# Redesigning a minibinder for an Hpt domain, swap by swap

The target is an Hpt domain-containing protein from Hyphomicrobiales: MVAHLEIFEPPQCEQGKSPSSERPIDLVHLARQTSGDKETETEVLCLFARQARQCVNQICGTNHLTETKDLLAVVRTLRGSANSVGAFSVSRAAQYLETDPMDGQLHDALTDAVVDVENFIFGLAR

The starting design is an 85-residue minibinder: MGLEEVLDRLEAIVKKHRPQLKPPALAGLIFMDFFIEYMKHGTLQAVVDYLEENEEKRKSYFKSPEFFEELLEDVKALAREAAAQ

Structure prediction before any mutation:
């Protein structure tokens, strides 16, 4: 028996390569949402990055919100917009924060996820 | 008008206009902008002012500019309703 796999010509994929589970934006998802229009993708990403930063400022910035119901409203809304654009690491961080909206470590985790998105969208220079 | 009602009404307005967006996925982002402006300033007039401050940019989110005007009028009507309370 020939154990040669020539009748199985699978896609040429690199063995041992694992995609990072912490990719800030799922570009396949975003392309599906924007029908592949690169200008629209860029606009959506820039808008999301600006909004996510504003949400972080409302949650833990200088004049942040102090009432749990207001924090939950911001976090839930950010989770929804993050899901729309494929920012699933931000959405996941927001989901955890929904369970304990006053937790400082969860605030930090959300902030870090947003920074990762900002860096991804705008490159290394801020 | 209380916070939850304002947010529900703003979300309903955005959902009404979702089919007119390029792409419809922008609906969540547009609602987030309204939410952020309302939370910062505490008035629906602030949301109206925000929409008017960068009108050309916001029109570009819609399949045609008259759809933006329809959304803007819906937000203005809500602001007038809230002021009448």
């Amino acid at each position: 028996m020939v154990a040669h796999l020539e009748i199985f010509e699978p896609p040429q994929c690199e063995q041992g390569k694992s995609p990072s589970s912490e990719r800030p934006i799922d570009l396949v998802h975003l392309a599906r949402q924007t029908s592949g229009d690169k200008e629209t993708e860029t606009e959506v990403l820039c808008l999301f990055a600006r909004q996510a930063r504003q949400c972080v400022n409302q949650i833990c910035g200088t004049n942040h919100l102090t009432e749990t119901k207001d924090l939950l409203a911001v976090v839930r809304t950010l989770r929804g917009s993050a899901n729309s654009v494929g920012a699933f690491s931000v959405s996941r961080a927001a989901q955890y924060l929904e369970t304990d909206p006053m937790d400082g470590q969860l605030h930090d985790a959300l902030t870090d996820a947003v920074v990762d998105v900002e860096n991804f969208i705008f490159g290394l220079a801020r | 008008m209380g916070l939850e009602e304002v947010l529900d009404r703003l979300e309903a307005i955005v959902k009404k206009h979702r089919p007119q967006l390029k792409p419809p996925a922008l609906a969540g982002l547009i609602f987030m902008d309204f939410f952020i402006e309302y939370m910062k300033h505490g008035t629906l007039q602030a949301v109206v002012d925000y929409l008017e401050e960068n009108e050309e940019k916001r029109k570009s989110y819609f399949k045609s500019p008259e759809f933006f005007e329809e959304l803007l009028e819906d937000v203005k009507a809500l602001a007038r309703e809230a002021a009448a309370q």

The site is mostly helical. The binder's second helix lies across hydrophobic target residues, including Val44, Leu47, Phe48 and Val74, with polar Gln51 and Thr77 among them. A binder loop reaches the target's Thr34 and Thr40, and the fourth helix meets its Glu43.

Each step alters the best design so far, the incumbent. All structures and binding effects here are model predictions, and experiments could tell a different story.

## 1. What does Y61W do on the fourth helix?

Y61W leaves computed binding about level, so the incumbent stays. The binder's Tyr61 rests against the target's Glu43 and hydrogen-bonds to it, whereas tryptophan only grazes it. That bond seems to matter little in this design.

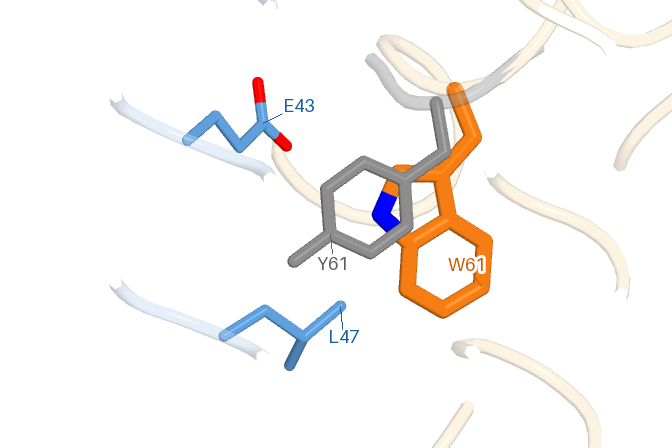
Y61W near the target's Glu43 and Leu47, with the old side chain gray, the new one orange and target residues blue. In every panel, a dashed line is a polar contact in that particular model; the discussion ignores those that don't recur across predictions.

## 2. How does L3K fare opposite an acid?

Computed binding holds steady with L3K, and the swap is not kept. Leu3, on the binder's first helix, hardly reaches the target's Asp70, while lysine forms a salt bridge with it. Water competes for charged groups, which may cancel the benefit.

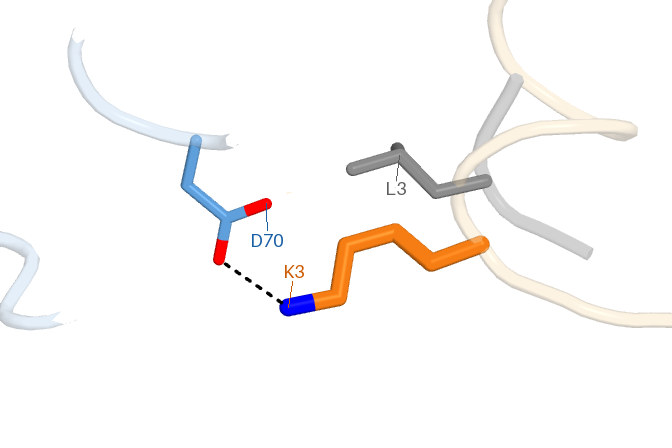
L3K beside the target's Asp70.

## 3. What does M32E do in the middle of the site?

M32E sends computed binding down and is dropped. Met32, on the second helix, lies against the target's Gln51, Cys55, Thr77 and Leu78. The variant has no reliable pose, but burying a charge among these uncharged neighbors would plausibly be costly.

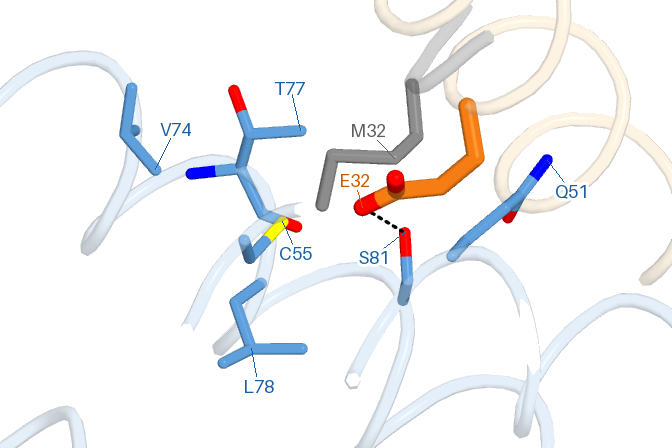
M32E among the target's Gln51, Cys55, Thr77 and Leu78.

## 4. How does I36R sit beside two glutamines?

With I36R, computed binding barely moves, and the incumbent stands. The binder's Ile36 touches the target's Gln51 and Gln54. Arginine can hydrogen-bond to glutamines, but the pose is too uncertain to say whether it does here.

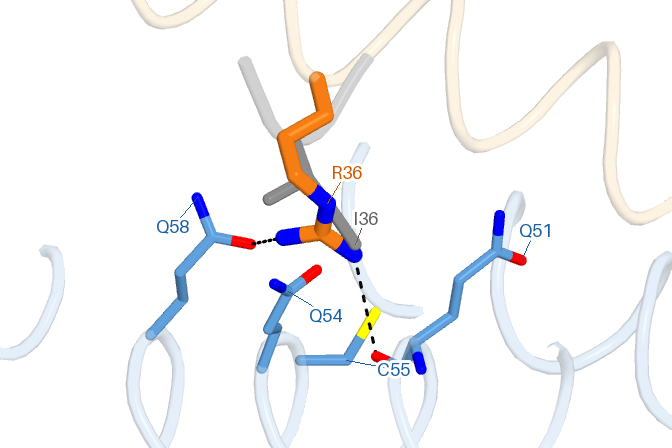
I36R with the target's Gln51, Gln54, Cys55 and Gln58.

## 5. What do M32A and F35Q do together?

Computed binding goes up sharply with M32A and F35Q, giving a new incumbent. Ala32 gives up methionine's packing and only brushes the target's Gln51, Thr77 and Ser81. Where Phe35 lay against the target's Ala73, Val74 and Thr77, Gln35 hydrogen-bonds to Thr77 and the backbone of Ala73. The binder's Met39 also reaches Val74.

A smaller residue at 32 may let the helix settle better, though this step cannot divide the credit.

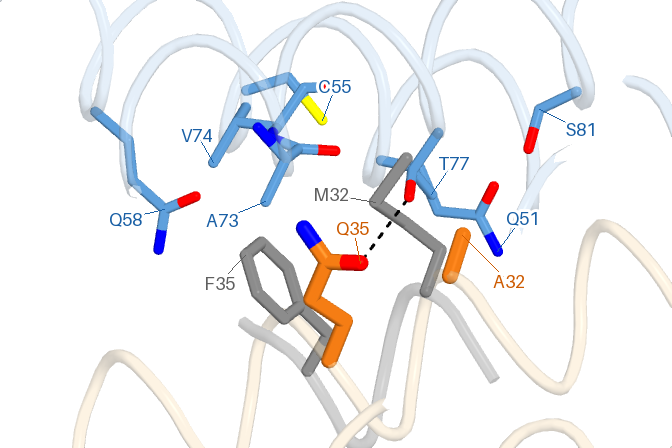
M32A and F35Q facing target residues that include Gln51, Ala73, Val74 and Thr77.

## 6. What comes of pairing E11I with M39K?

E11I and M39K drive computed binding far down, and both are discarded. The binder's Glu11 has no lasting target contact, while Met39 nestles against the target's Leu65, Asp70 and Val74. Charge beside that leucine and valine is a reasonable suspect, but with paired swaps and no dependable pose, it remains a guess.

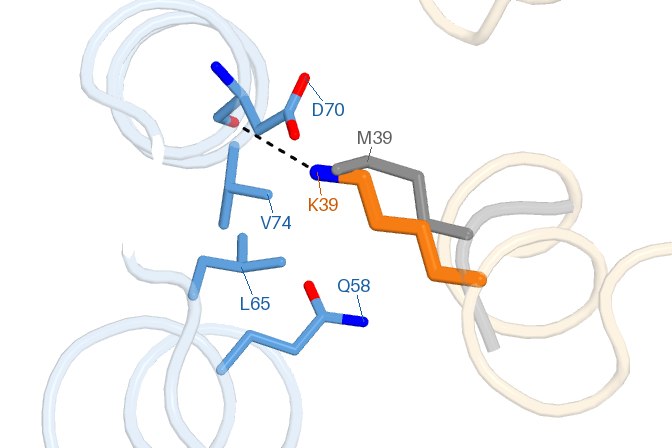
M39K near the target's Gln58, Leu65, Asp70 and Val74.

## 7. How does P23H change the loop?

P23H raises computed binding and joins the incumbent. The binder's Pro23 leans on the target's Gln33 and Thr40. Histidine lies against Thr34, Asp37 and Thr40, hydrogen-bonding to Asp37 and Thr40. This polar patch seems to reward bonds that proline's side chain cannot make.

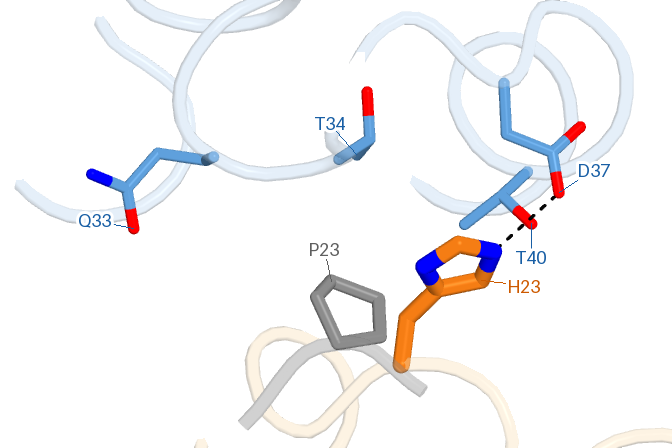
P23H with the target's Gln33, Thr34, Asp37 and Thr40.

## 8. What happens with L29K on the second helix?

Computed binding falls steeply with L29K, so leucine stays. Leu29 fits among the target's Val44, Leu47 and Val85 and makes a backbone hydrogen bond to Gln51. Lysine instead lies along Glu43 and Leu47, the pose shifts, and the binder's Asp33 loses its links to the target's Arg50 and Gln51. The hydrophobic patch probably cannot accommodate the charge.

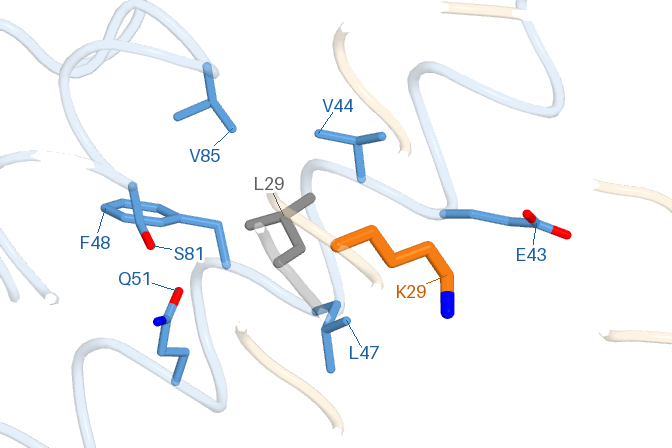
L29K among target residues including Glu43, Val44, Leu47 and Val85.

## 9. What if Q35F restores the original ring?

Q35F takes computed binding up and is carried forward. Phe35 trades glutamine's hydrogen bonds for packing against the target's Ala73 and Thr77. Elsewhere, the target's Arg50 gains a salt bridge from the binder's Glu37 and contact with its Tyr50, while His23 moves a hydrogen bond from the target's Asp37 to Ser35.

This suggests that M32A drove the gain in step 5, although the loop has changed since then.

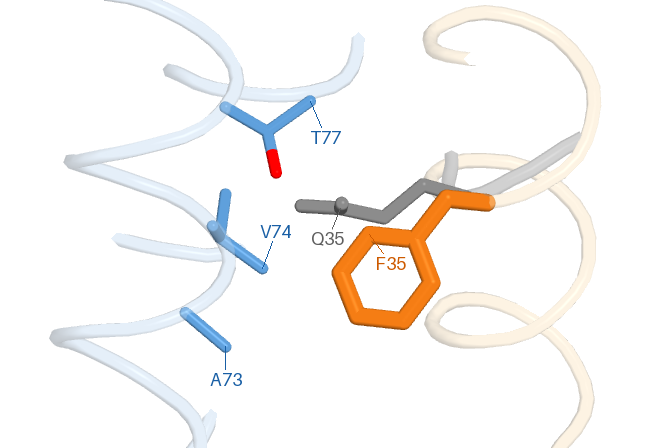
Q35F by the target's Ala73, Val74 and Thr77, with the old binder overlaid on the new pose.

## 10. Does I36L behave like its isomer?

No: I36L lowers computed binding and is set aside. The binder's Ile36 contacts the target's Gln54 and Cys55, with a backbone hydrogen bond to Gln58. Leucine meets Gln51, Cys55, Val74 and Thr77, and the backbone bond moves to Gln54. The binder's Asp33 loses its salt bridge to the target's Arg50, so the different branching may nudge the helix.

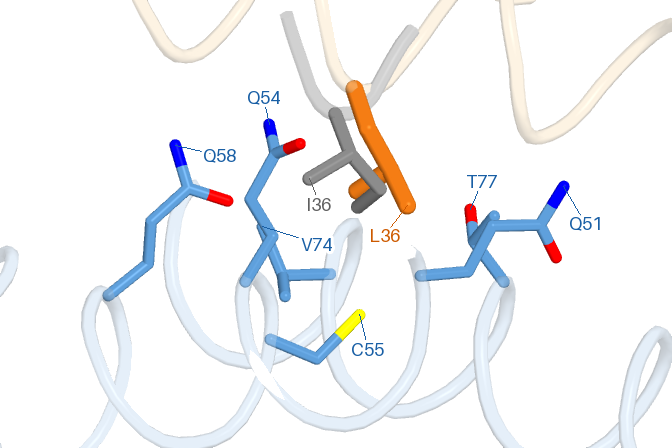
I36L with target residues including Gln54, Cys55, Gln58 and Val74.

## 11. How do L3K and F31Y combine?

Together, L3K and F31Y bring computed binding down a long way, and neither is kept. Lys3 replaces leucine's contact with the target's Lys69 and Asp70 with a salt bridge to Asp70. Tyr31 presses on the target's Thr77, which Phe31 only skimmed. Losses elsewhere, including the bridge from the binder's Glu37 to the target's Arg50, may outweigh these gains.

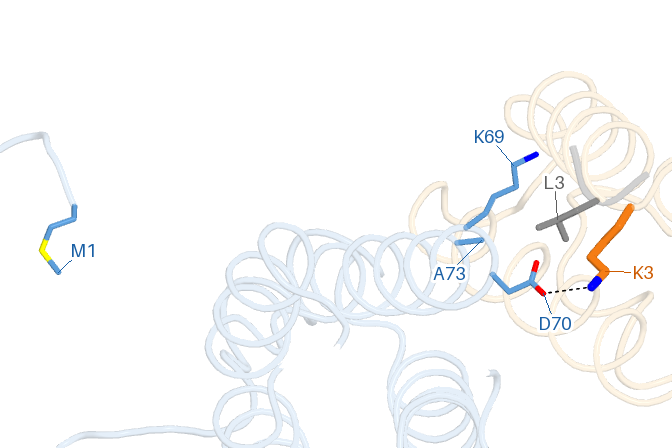
L3K near the target's Met1, Lys69, Asp70 and Ala73.

## 12. What does F31Y do alone?

Computed binding goes down with F31Y, though less than with the pair, and the incumbent holds. Tyr31 now meets the target's Ile7 rather than Thr77, and the binder's Lys57 loses its salt bridge to the target's Glu43. The added hydroxyl seems unhelpful in either arrangement. The comparison also suggests that L3K, neutral earlier, adds a cost alongside it.

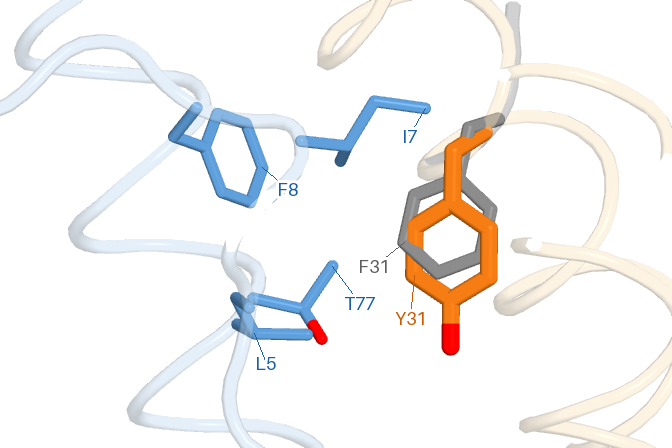
F31Y with the target's Leu5, Ile7, Phe8 and Thr77.

## 13. What do P24Y and G28V do early in the second helix?

P24Y and G28V reduce computed binding and are dropped. Neither original residue has a steady target contact. Tyr24 just reaches the target's Gln33 and Val28 meets Ser84, but the binder's His23 loses its hydrogen bonds to Thr34 and Ser35. Added bulk or the loss of proline may disturb the neighboring loop.

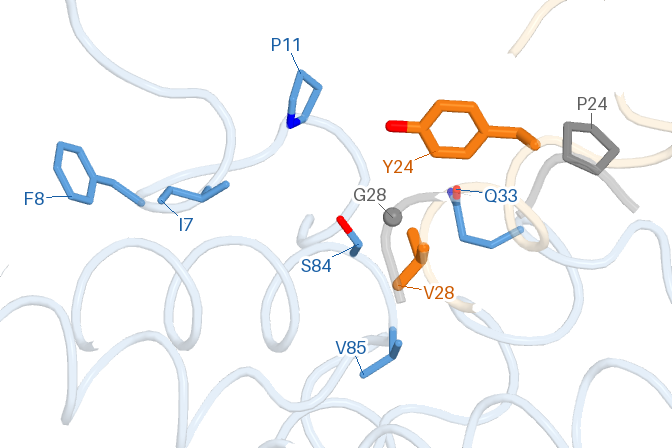
P24Y and G28V near target residues including Gln33, Ser84 and Val85.

## 14. What is the effect of R18Q on the first helix?

Computed binding drops heavily with R18Q, so arginine remains. Neither side chain has a lasting contact with the target. Contacts shift elsewhere, with the binder's Leu29 leaving the target's Val85, but they do not clearly explain so large a fall.

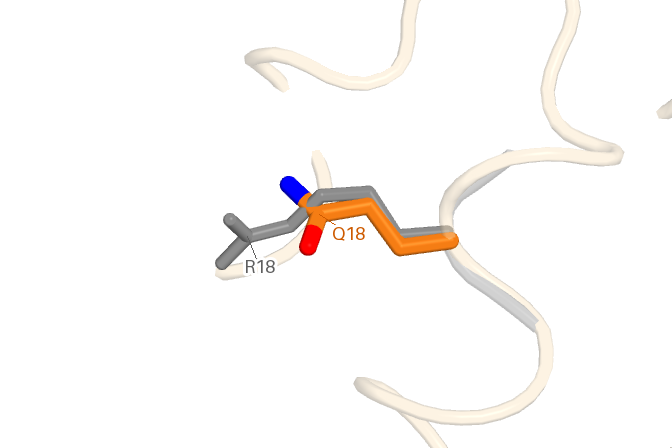
R18Q with the old binder overlaid on the new pose and no target residue near enough to draw.

## 15. How does R18I fare at the same position?

R18I also pushes computed binding far down and is rejected. Like arginine, isoleucine makes no steady target contact, so the interface offers no explanation. With polar and hydrophobic replacements both losing, Arg18 may contribute through its charge or by supporting the binder's fold.

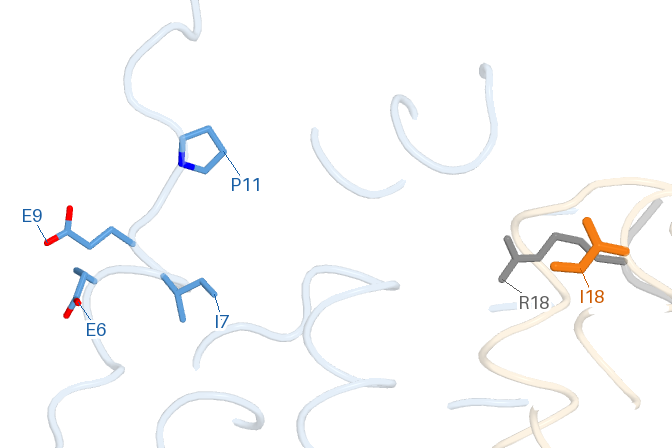
R18I with the target's Glu6, Ile7, Glu9 and Pro11.

## 16. What does the larger side chain of L7F do?

Computed binding declines with L7F, and the incumbent is unchanged. The binder's Leu7 has no consistent target contact, while phenylalanine reaches the target's Ala73, Arg76 and Thr77. The binder's His23 and Ile36 lose hydrogen bonds, however, so the ring may make room for itself at their expense.

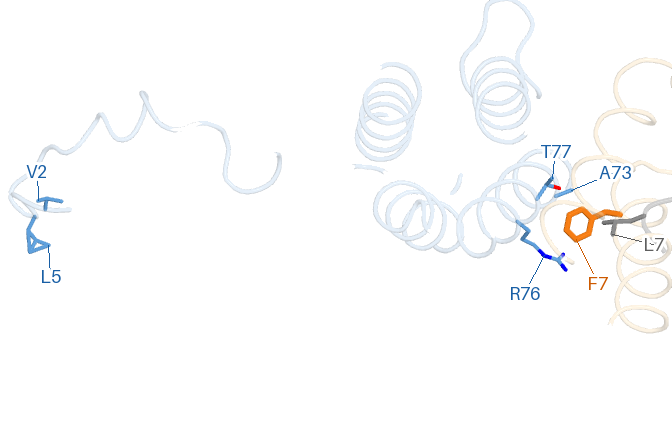
L7F near target residues including Ala73, Arg76 and Thr77.

## 17. How does Y61W fare in the current design?

This time Y61W lifts computed binding and enters the incumbent. Like the tyrosine it replaces, Trp61 hydrogen-bonds to the target's Glu43 and rests against Glu43 and Leu47. The binder's Asp33 regains its bond to the target's Gln51, and Phe35 reaches Val74.

In step 1, tryptophan scarcely met the target. The swaps kept since then may position the helix so that its broader ring can engage.

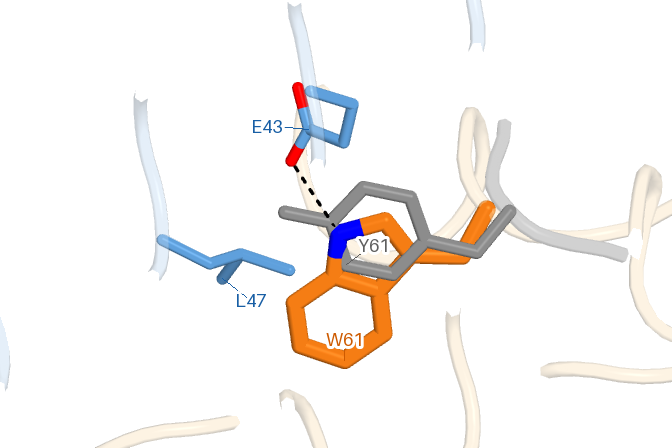
Y61W beside the target's Glu43 and Leu47.

## 18. What does A25I add?

A25I makes little difference to computed binding and is not adopted. Ala25 lightly touches the target's Gln33, Thr34 and Val44, whereas isoleucine sits firmly against Gln33, Val44, Ser84 and Val85. The binder's Leu29 loses the target's Phe48 and His23 loses its bond to Ser35, so gains and losses may cancel.

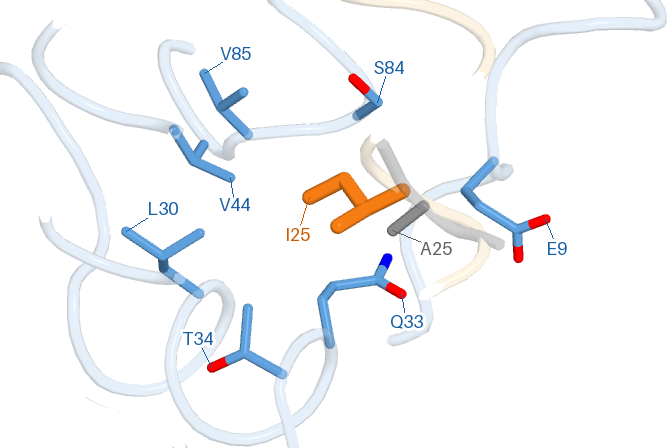
A25I near the target's Gln33, Val44, Ser84 and Val85, with the old binder overlaid on the new pose.

## 19. How does F35W suit the second helix?

Computed binding plunges with F35W, so phenylalanine stays. Phe35 fits against the target's Ala73, Val74 and Thr77. Tryptophan may be too large for that spot, though there is no trustworthy pose to confirm it.

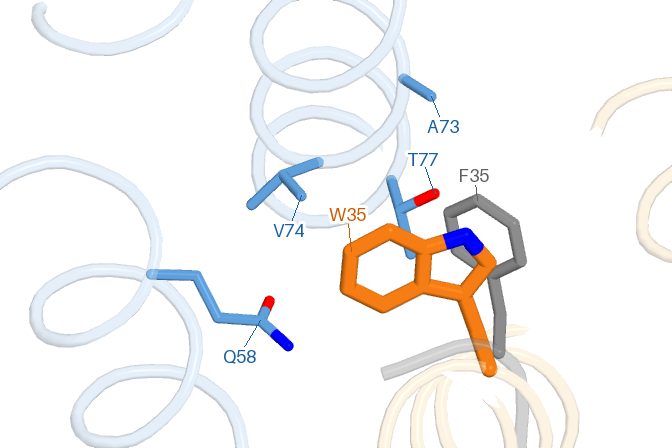
F35W with the target's Gln58, Ala73, Val74 and Thr77.

## What this target wants from a binder

The best design comes from step 17. It carries P23H, M32A and Y61W, and its computed binding is far above that of the start.

Its sequence is: MGLEEVLDRLEAIVKKHRPQLKHPALAGLIFADFFIEYMKHGTLQAVVDYLEENEEKRKSWFKSPEFFEELLEDVKALAREAAAQ

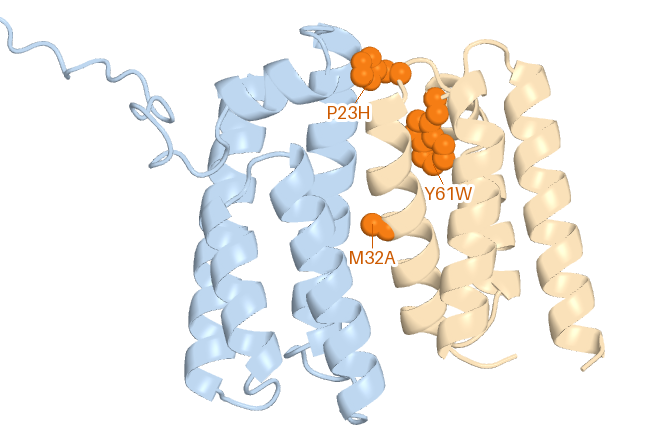
The final complex, with the target pale blue, the binder pale orange and side chains that differ from the start as orange spheres.

The predictions favor a second helix with a carefully sized hydrophobic face. Leu29 covers the target's Val44, Leu47, Phe48 and Val85. Phe35 lies on the target's Ala73, Val74 and Thr77, and is preferred to glutamine or tryptophan. Ile36 beats leucine beside the target's Gln54 and Cys55, and Met39 meets Leu65 and Val74. Within this face, position 32 appears best kept small.

Around it, they favor matched polar partners. The binder's His23 hydrogen-bonds to the target's Ser35 and Thr34 backbone, while its Asp33 and Glu37 pair with the target's Arg50. The binder's Lys57 and Trp61 engage Glu43, with the tryptophan ring also covering Leu47.

The predictions argue against lysine at binder position 29, glutamate at 32, tyrosine at 31 and replacing Arg18 with glutamine or isoleucine. Extra bulk at 7, at 25, or at 24 and 28 together brings no computed gain, apparently because the new contacts displace existing ones.